The target was an acyl carrier protein from Micromonosporaceae.

Target sequence: MPTGTADRATVADTVKRLAIAHSKLTISTDGITEAEPLAGPLLDVTSLGLLTVLLKIEEELGVTLPDDLFSAPLPRTVGDLVDLVQRAAR

Starting antibody Fv, numbered sequentially along each chain: VH: EVQLLESGGGLVQPGGSLRLSCAASGFTFDELVMSWVRQAPGKGLEWVSAINGLRGSTYYADSVKGRFTISRDNSKNTLYLQMNSLRAEDTAVYYCAKVLADPSDPPFWGQGTLVTVSS VL: DIQMTQSPSSLSASVGDRVTITCRASQSIWATLNWYQQKPGKAPKLLIYADDKLQSGVPSRFSGSGSGTDFTLTISSLQPEDFATYYCQQLDVRSSTFGQGTKVEIK

Co-folded model of the target and the binder:
């Protein structure tokens, strides 16, 4: 279940799937690159939506979000979110 | 329909204990952050405690740490606040709230239950 | 540990006035600031979420603006039903912090 230093490909797939599901899109994860903006016109993940997506990522990957979440830069792209989650997985 | 109903408030002496309940219907706890927020008479809103519905992690305001315990019972769909070592400054209306929301699921508050701590 | 400083603590205004209330975070926050209206004996009512988005059913005279550390609620033309207390709320994944409140009173 938790993988400790989870493989980046696994983390990226999970982030993409949950962002796609949150936005109620019917595209595959292949339709999303790590450069894709989270709050852009495609995904439209709002600030409150980001919190919801993060909680679902925590559950699926078994990671713990850091207590100082706001001290990290606001993730702007899918890749930023993958980086954040990978840091939490350590 | 979403409903939150607080109960268990009342008059209690300083140093006493009280357990608040918040019965929820129309949603499940396991995807939400549930919280307690209080308001002293004539004063502003103060966040008290929260429980993460996913992992069950609990969080407390400094003013209540060590004295209050938030918990839930998923079989009864009920949130609790155990309040020990009560002080006069804990006198307030206590609201149960679902305060973390996405755009399609707006935040929802109960109507509150009054706790009065007085000799 | 984020503090929200709301100002003014109270104001007097007439129907039709433009009212501006500010809230300042002690450090930069993600865009997760909400605004509430509360009338005596009632639970708070959400007006604005995610800094500037109008909640369904809330009149368009209410608007939110700002980002980072400084946030503003504006009532463009005050109505009789708008005399109430207003709170900002910062939200994170485990807690929330409220401003001290702004009471809007009839002049």
């Amino acid at each position: 279940m938790p993988t400790g230093t989870a493989d980046r490909a696994t983390v990226a797939d999970t982030v993409k799937r949950l962002a796609i599901a949150h936005s109620k899109l019917t595209i595959s994860t292949d339709g999303i690159t790590e450069a894709e903006p989270l709050a852009g016109p495609l995904l439209d993940v709002t600030s409150l939506g980001l919190l919801t997506v993060l909680l679902k990522i925590e559950e699926e990957l078994g990671v713990t979000l850091p207590d100082d979440l706001f001290s990290a830069p606001l993730p702007r792209t899918v890749g930023d979110l993958v980086d954040l989650v990978q840091r939490a997985a350590r | 329909e979403v409903q939150l109903l607080e109960s268990g408030g009342g008059l209690v002496q300083p140093g006493g204990s009280l357990r608040l309940s918040c019965a929820a219907s129309g949603f499940t706890f396991d995807e939400l952050v549930m919280s307690w927020v209080r308001q002293a008479p004539g004063k502003g809103l103060e966040w008290v405690s929260a429980i993460n519905g996913l992992r069950g992690s609990t969080y407390y305001a400094d003013s209540v740490k060590g004295r209050f315990t938030i918990s839930r019972d998923n079989s009864k769909n009920t949130l609790y606040l155990q309040m020990n070592s009560l002080r006069a400054e804990d006198t307030a209306v206590y609201y149960c709230a679902k305060v973390l929301a996405d755009p399609s699921d707006p935040p929802f508050w109960g109507q509150g239950t009054l706790v009065t701590v007085s000799s | 540990d984020i503090q929200m400083t709301q100002s003014p603590s109270s104001l007097s205004a007439s129907v039709g006035d433009r009212v501006t209330i500010t809230c300042r975070a002690s450090q930069s926050i993600w865009a997760t600031l909400n605004w509430y209206q509360q009338k005596p004996g009632k639970a708070p009512k959400l007006l604005i979420y995610a800094d500037d988005k109008l909640q369904s059913g809330v009149p368009s005279r209410f608007s939110g603006s700002g980002s980072g550390t400084d946030f503003t609620l504006t009532i463009s033309s005050l109505q009789p039903e708008d005399f109430a207390t207003y709170y900002c709320q910062q939200l994170d994944v485990r807690s929330s912090t409220f401003g001290q409140g702004t009471k809007v009173e009839i002049k």

All structures and binding changes described here were predicted by computation, and none was confirmed by measurement.

## Round 1

The light-chain substitution A50N was predicted to leave binding about the same. Ala50, in CDR-L2, had only grazed target Ser47 and Leu48, whereas the larger asparagine rested against Leu48. This closer contact brought no evident benefit, and the starting design remained the parent.

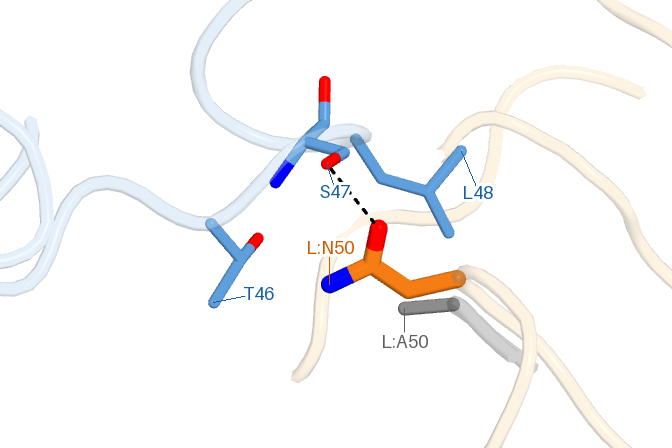
Light-chain A50N, with the old side chain in gray, the new one in orange and target Thr46, Ser47 and Leu48 in blue. Only one of the repeated predictions is pictured each time, with dashes for its possible hydrogen bonds; only those that persist from model to model count as bonds in the text.

## Round 2

With heavy-chain L54E and light-chain W30S, the Fv was predicted to bind more weakly. In the parent, Leu54 of CDR-H2 lay against target Leu55 and Glu59, while Trp30 of CDR-L1 occupied a hydrophobic patch formed by target Leu50, Leu54, Leu69, Phe70, Leu74 and Pro75.

The variant could not be placed reliably on the target. Serine probably left the patch unfilled, and glutamate may have repelled target Glu59, but the two effects could not be separated. Neither substitution was kept.

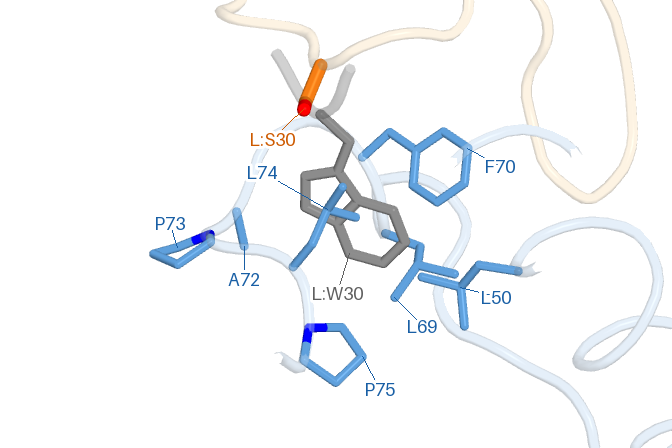
Light-chain W30S among target Leu50, Leu69, Phe70, Leu74 and Pro75.

## Round 3

Heavy-chain N52K was expected neither to help nor to hurt. Asn52, in CDR-H2, had made marginal contact with target Leu55 and Glu58, and the lysine formed a salt bridge with Glu58. Pairing charges requires both to shed some water, a cost that may have cancelled the attraction. The parent was unchanged.

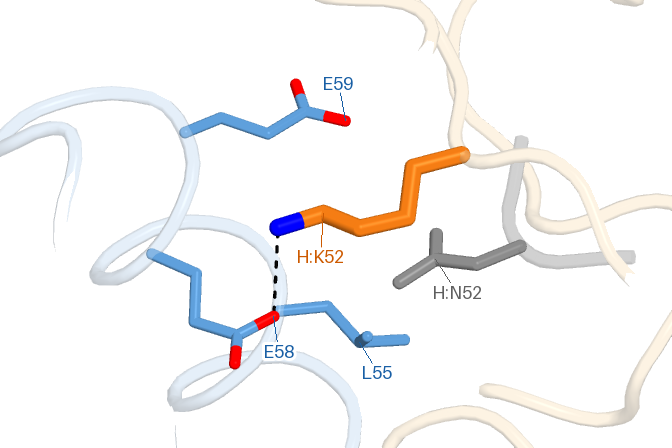
Heavy-chain N52K beside target Leu55, Glu58 and Glu59.

## Round 4

Heavy-chain P103D and light-chain I29M together gave a design predicted to bind much more tightly. In CDR-H3, Asp103 made a hydrogen bond to target Thr46, which proline had simply leaned against. In CDR-L1, the longer, more flexible Met29 packed against target Phe70, which isoleucine had scarcely reached.

Other light-chain contacts shifted too. Trp30 gained a hydrogen bond to the backbone of target Leu69 and contact with target Leu84, and Thr32 replaced the Ala31 backbone as a hydrogen-bond partner of target Ser47. Meanwhile, Ile2 lost target Phe70 and Val93 lost target Leu65. The gain may have come from either substitution or from this wider adjustment. The variant became the parent.

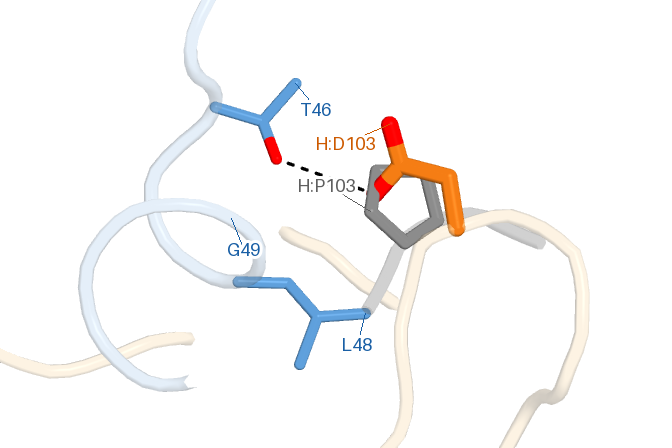
Heavy-chain P103D near target Thr46, Leu48 and Gly49.

## Round 5

The heavy-chain R55F variant was predicted to bind much more weakly. Arg55, in CDR-H2, had lain along target Glu58 and hydrogen-bonded to target Thr64. No dependable model of the new complex emerged, but phenylalanine has neither a positive charge nor a side-chain hydrogen-bond donor, so it probably suited this polar, acidic surface poorly. Arginine was retained.

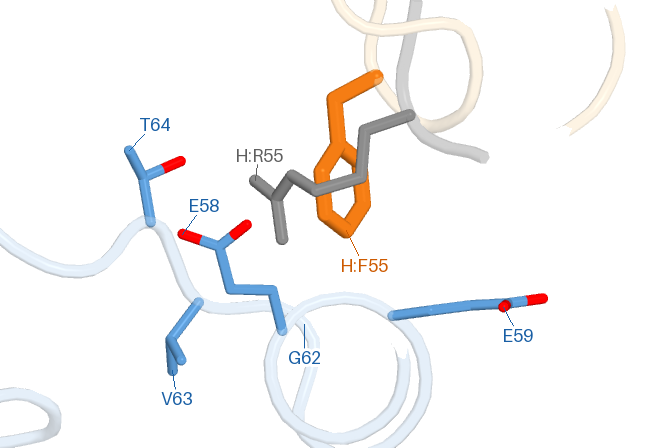
Heavy-chain R55F with target Glu58, Glu59, Gly62, Val63 and Thr64.

## Round 6

Light-chain D51E, in CDR-L2, was expected to help. Both aspartate and glutamate hydrogen-bonded to target Ser47, so the local contact did not explain the gain.

Elsewhere, heavy-chain Leu32 came to rest on target Thr52 and Leu55, and heavy-chain Ser104 formed a hydrogen bond to that threonine. Light-chain Trp30 lost its bond to the target Leu69 backbone, and light-chain Ala50 lost its packing against target Leu48. Glutamate's extra methylene may have let the Fv settle differently while still holding Ser47. The substitution was carried forward.

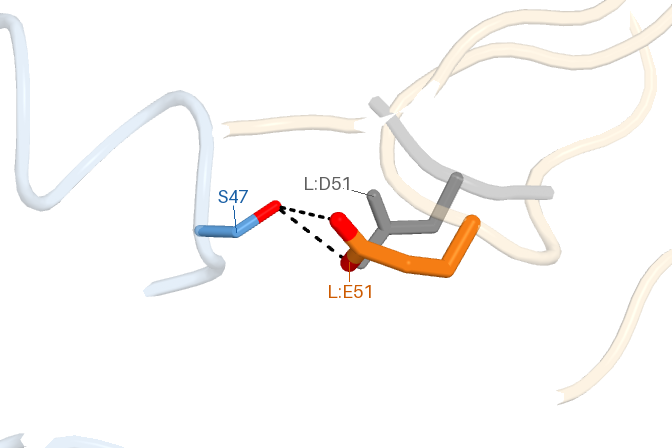
Light-chain D51E next to target Ser47.

## Round 7

Binding was predicted to weaken with light-chain Y49M. This framework position packed against target Leu48 whether it held tyrosine or methionine, but the contacts just gained by heavy-chain Leu32 and Ser104 disappeared. The rigid aromatic ring may have supported an orientation of the Fv that a flexible side chain could not. The parent kept its tyrosine.

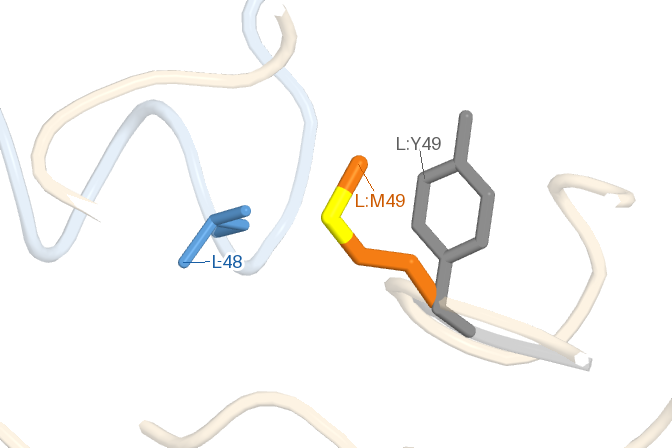
Light-chain Y49M beside target Leu48.

## Round 8

The light-chain pair M29I and V93I was expected to hurt considerably. Met29 by now only brushed target Phe70, and the restored isoleucine had no lasting target contact. In CDR-L3, Val93 had packed against target Leu51, Leu55 and Phe70; Ile93 kept the leucines but exchanged Phe70 for Leu65. The hydrogen bond from heavy-chain Ser104 to target Thr52 was also lost.

A looser hold on Phe70 was a plausible cause, although neither substitution could be singled out. Both were discarded.

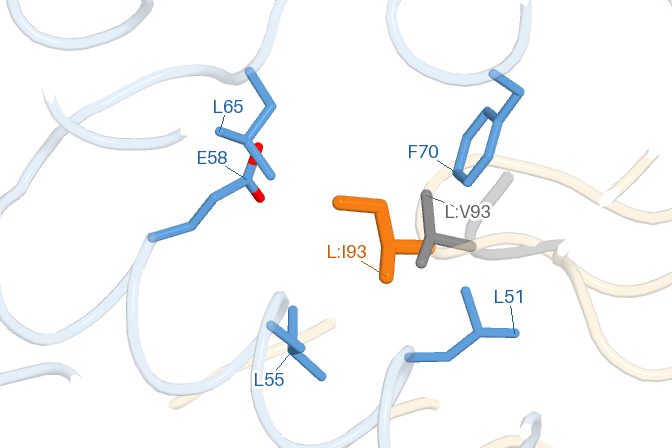
Light-chain V93I among target Leu51, Leu55, Glu58, Leu65 and Phe70.

## Round 9

Combining heavy-chain A101Q with light-chain R94F produced an Fv predicted to bind much more weakly. Ala101, in CDR-H3, had been in faint contact with target Thr52. Arg94, in CDR-L3, had formed a salt bridge with target Asp67 and a hydrogen bond to the target Leu65 backbone.

A phenylalanine side chain could supply neither interaction, and glutamine may have been too bulky in place of alanine. Both explanations remained inferences, because the variant's position on the target was uncertain. The parent stood.

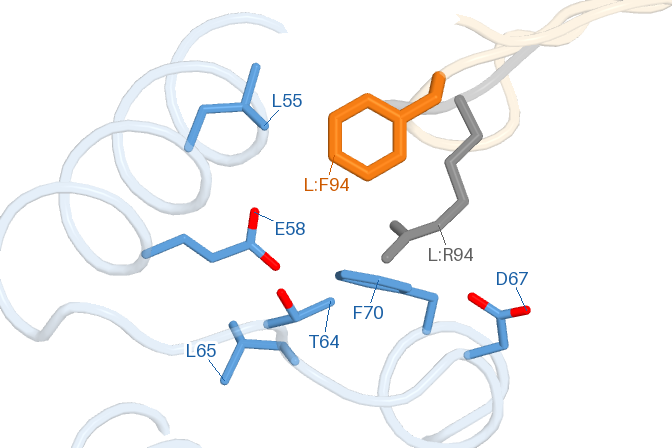
Light-chain R94F, superimposed on the parent's pose, near target Glu58, Leu65, Asp67 and Phe70.

## Round 10

Light-chain R94F, this time with light-chain L91Y, was expected to hurt greatly. Leu91, also in CDR-L3, had only skimmed target Leu51, and no trustworthy structure showed where the tyrosine would go. The loss of arginine's bonds to target Leu65 and Asp67 was the likely common cause in this round and the previous one, though R94F was not tested alone. Neither substitution was adopted.

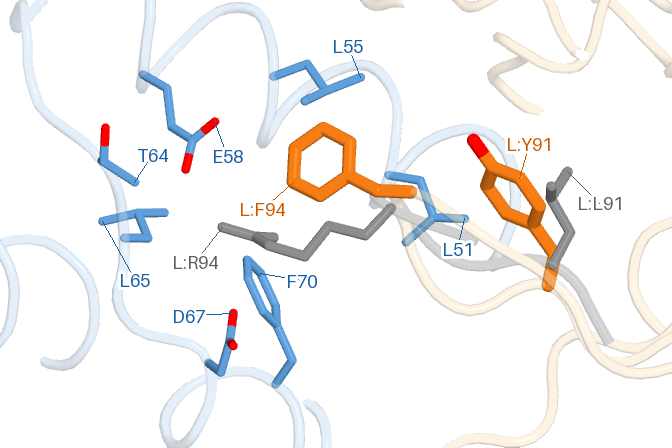
Light-chain L91Y and R94F, superimposed on the parent's pose, with target Leu51, Leu55, Leu65 and Asp67.

## Round 11

With heavy-chain L100I and D102E, both in CDR-H3, the design was predicted to bind more tightly. Leu100 had packed against target Leu51 alone, whereas Ile100 also met target Leu48 and Leu55. Glu102 preserved aspartate's salt bridge with target Lys56 and added packing and a backbone hydrogen bond to the same lysine.

Each substitution changed shape while conserving chemistry, and either could have improved the fit to this helix. The pair passed into the new parent.

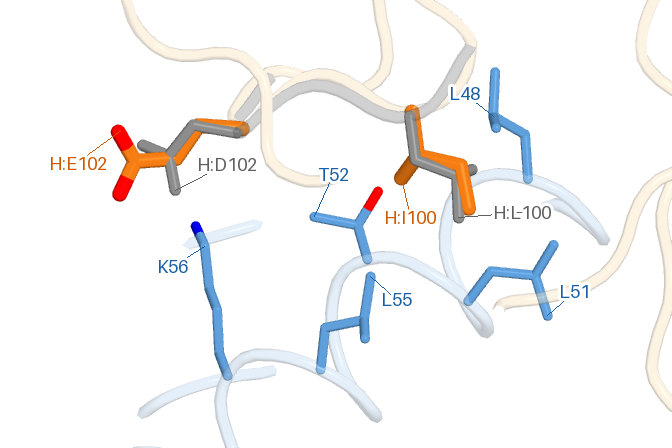
Heavy-chain L100I and D102E with target Leu48, Leu51, Thr52, Leu55 and Lys56.

## Round 12

Heavy-chain E102D and P107L were together expected to hurt. The restored Asp102 made no persistent target contact, giving up the interactions with target Lys56, and position 107 of CDR-H3 had no stable contact as either proline or leucine. Heavy-chain Leu32 also lost target Leu55, while heavy-chain Ile100 and Ser104 lost target Leu48.

Aspartate had reached Lys56 in an earlier parent, so its shorter length was unlikely to be the whole explanation. Removing the proline may also have altered the loop's shape. The parent was retained.

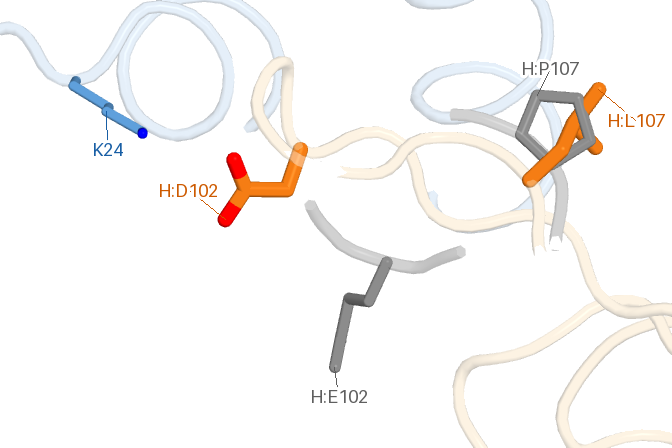
Heavy-chain E102D and P107L, with the parent superimposed on the variant's pose and target Lys24 drawn.

## Round 13

Little change in binding was predicted for heavy-chain G53D with light-chain V93L. Position 53, in CDR-H2, did not steadily engage the target before or after. Leu93 kept valine's contacts with target Leu51, Leu55 and Phe70 and added target Leu54.

Heavy-chain Val33 and Arg55 gained packing against target Leu55 and Glu59, respectively, and light-chain Arg94 formed a salt bridge with target Glu58. However, heavy-chain Glu102 lost its backbone hydrogen bond to target Lys56. The added contacts yielded no net predicted advantage, and the variant was set aside.

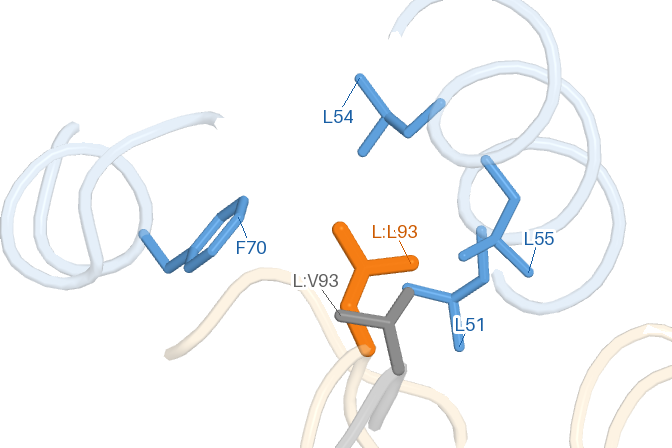
Light-chain V93L among target Leu51, Leu54, Leu55 and Phe70.

## Round 14

The variant carrying light-chain W30R and V93G was predicted to bind much more weakly. Arg30 kept the backbone-to-backbone hydrogen bond with target Phe70, still packed against Phe70 and Leu74, and bonded to the backbone of target Pro73 instead of Ala72. It lacked tryptophan's packing against target Leu54, Leu69, Pro75, Leu81 and Leu84. Gly93 hardly reached target Leu51 and Leu55, and heavy-chain Ile100 lost target Leu48.

The loss of so much hydrophobic contact probably outweighed a new salt bridge from light-chain Arg94 to target Glu58. Both substitutions were dropped.

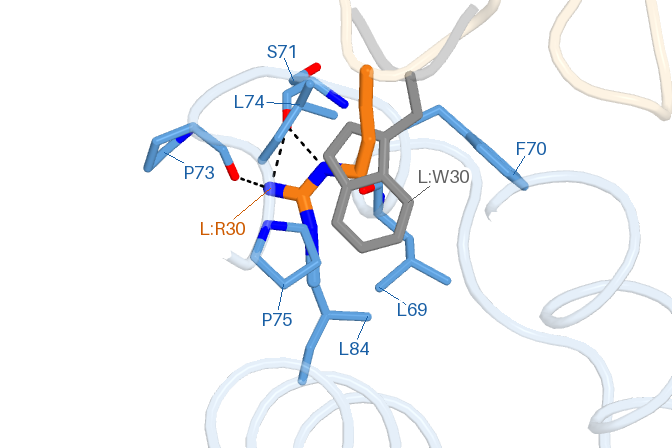
Light-chain W30R with target Leu69, Phe70, Pro73, Leu74, Pro75 and Leu84.

## Round 15

Light-chain V93T and R94G were expected to hurt severely as a pair. Val93 had sat against target Leu51, Leu55 and Phe70, and Arg94 had paired with target Asp67. The new complex could not be modelled with confidence. Threonine presumably brought a hydroxyl onto a nonpolar surface, while glycine removed the charge and may have loosened CDR-L3. The parent was kept.

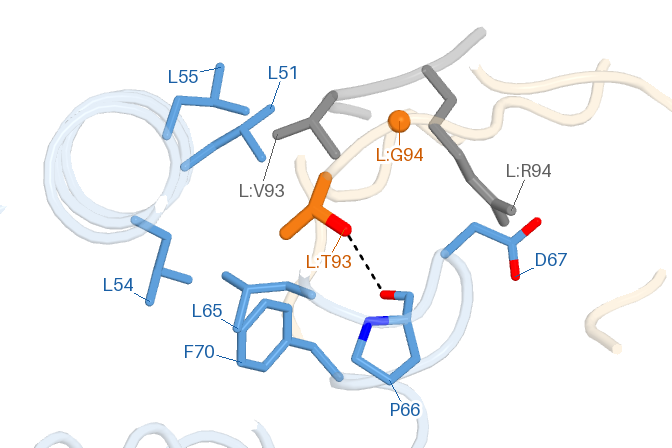
Light-chain V93T and R94G near target Leu51, Leu55, Asp67 and Phe70.

## The resulting design

The best design was the parent established in round 11, carrying heavy-chain L100I, D102E and P103D and light-chain I29M and D51E. It was predicted to bind much more tightly than the starting Fv, and its interface was modelled with confidence.

Final sequence: VH: EVQLLESGGGLVQPGGSLRLSCAASGFTFDELVMSWVRQAPGKGLEWVSAINGLRGSTYYADSVKGRFTISRDNSKNTLYLQMNSLRAEDTAVYYCAKVIAEDSDPPFWGQGTLVTVSS VL: DIQMTQSPSSLSASVGDRVTITCRASQSMWATLNWYQQKPGKAPKLLIYAEDKLQSGVPSRFSGSGSGTDFTLTISSLQPEDFATYYCQQLDVRSSTFGQGTKVEIK

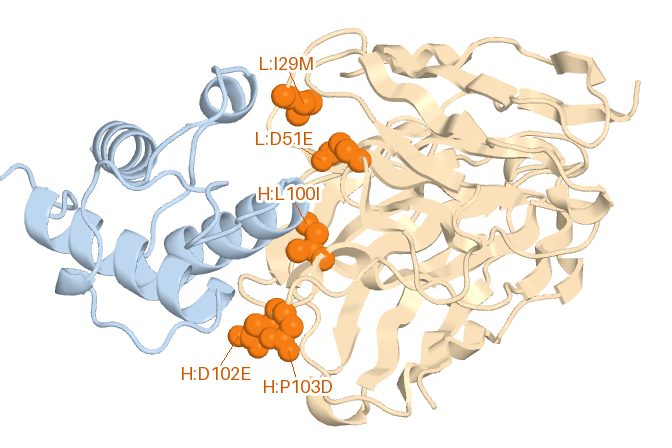
The final complex, with the target in pale blue, the Fv in pale orange and the side chains that differ from the start as orange spheres.

The predictions favored broad hydrophobic coverage of this target. Light-chain Trp30 supplied a large aromatic ring for the patch around target Leu69, Phe70 and Leu74. Aliphatic side chains at heavy-chain Leu32, Leu54 and Ile100 and light-chain Val93 together covered target Leu48, Leu51 and Leu55. Leucine also appeared tolerable at light-chain position 93, and tyrosine was preferred to methionine at light-chain position 49.

Around this core, they favored complementary polar groups with sufficient reach: heavy-chain Glu102 for target Lys56, light-chain Arg94 for target Asp67, and heavy-chain Arg55 for target Thr64 and the nearby backbone. Light-chain Thr32 and Glu51 hydrogen-bonded to target Ser47, as did heavy-chain Ser104 and the Ala101 backbone to target Thr52. Heavy-chain Asp103 and light-chain Met29 arrived with the largest predicted gain, although neither was a principal contact in the final model.

The changes to avoid, judged mostly from paired substitutions, were replacing either arginine with phenylalanine, removing the side chain at light-chain position 94, and putting tiny, polar or charged residues at the hydrophobic positions. Extra contacts alone did not ensure a gain; the predictions favored modest adjustments of shape and reach that preserved both the hydrophobic core and its polar border.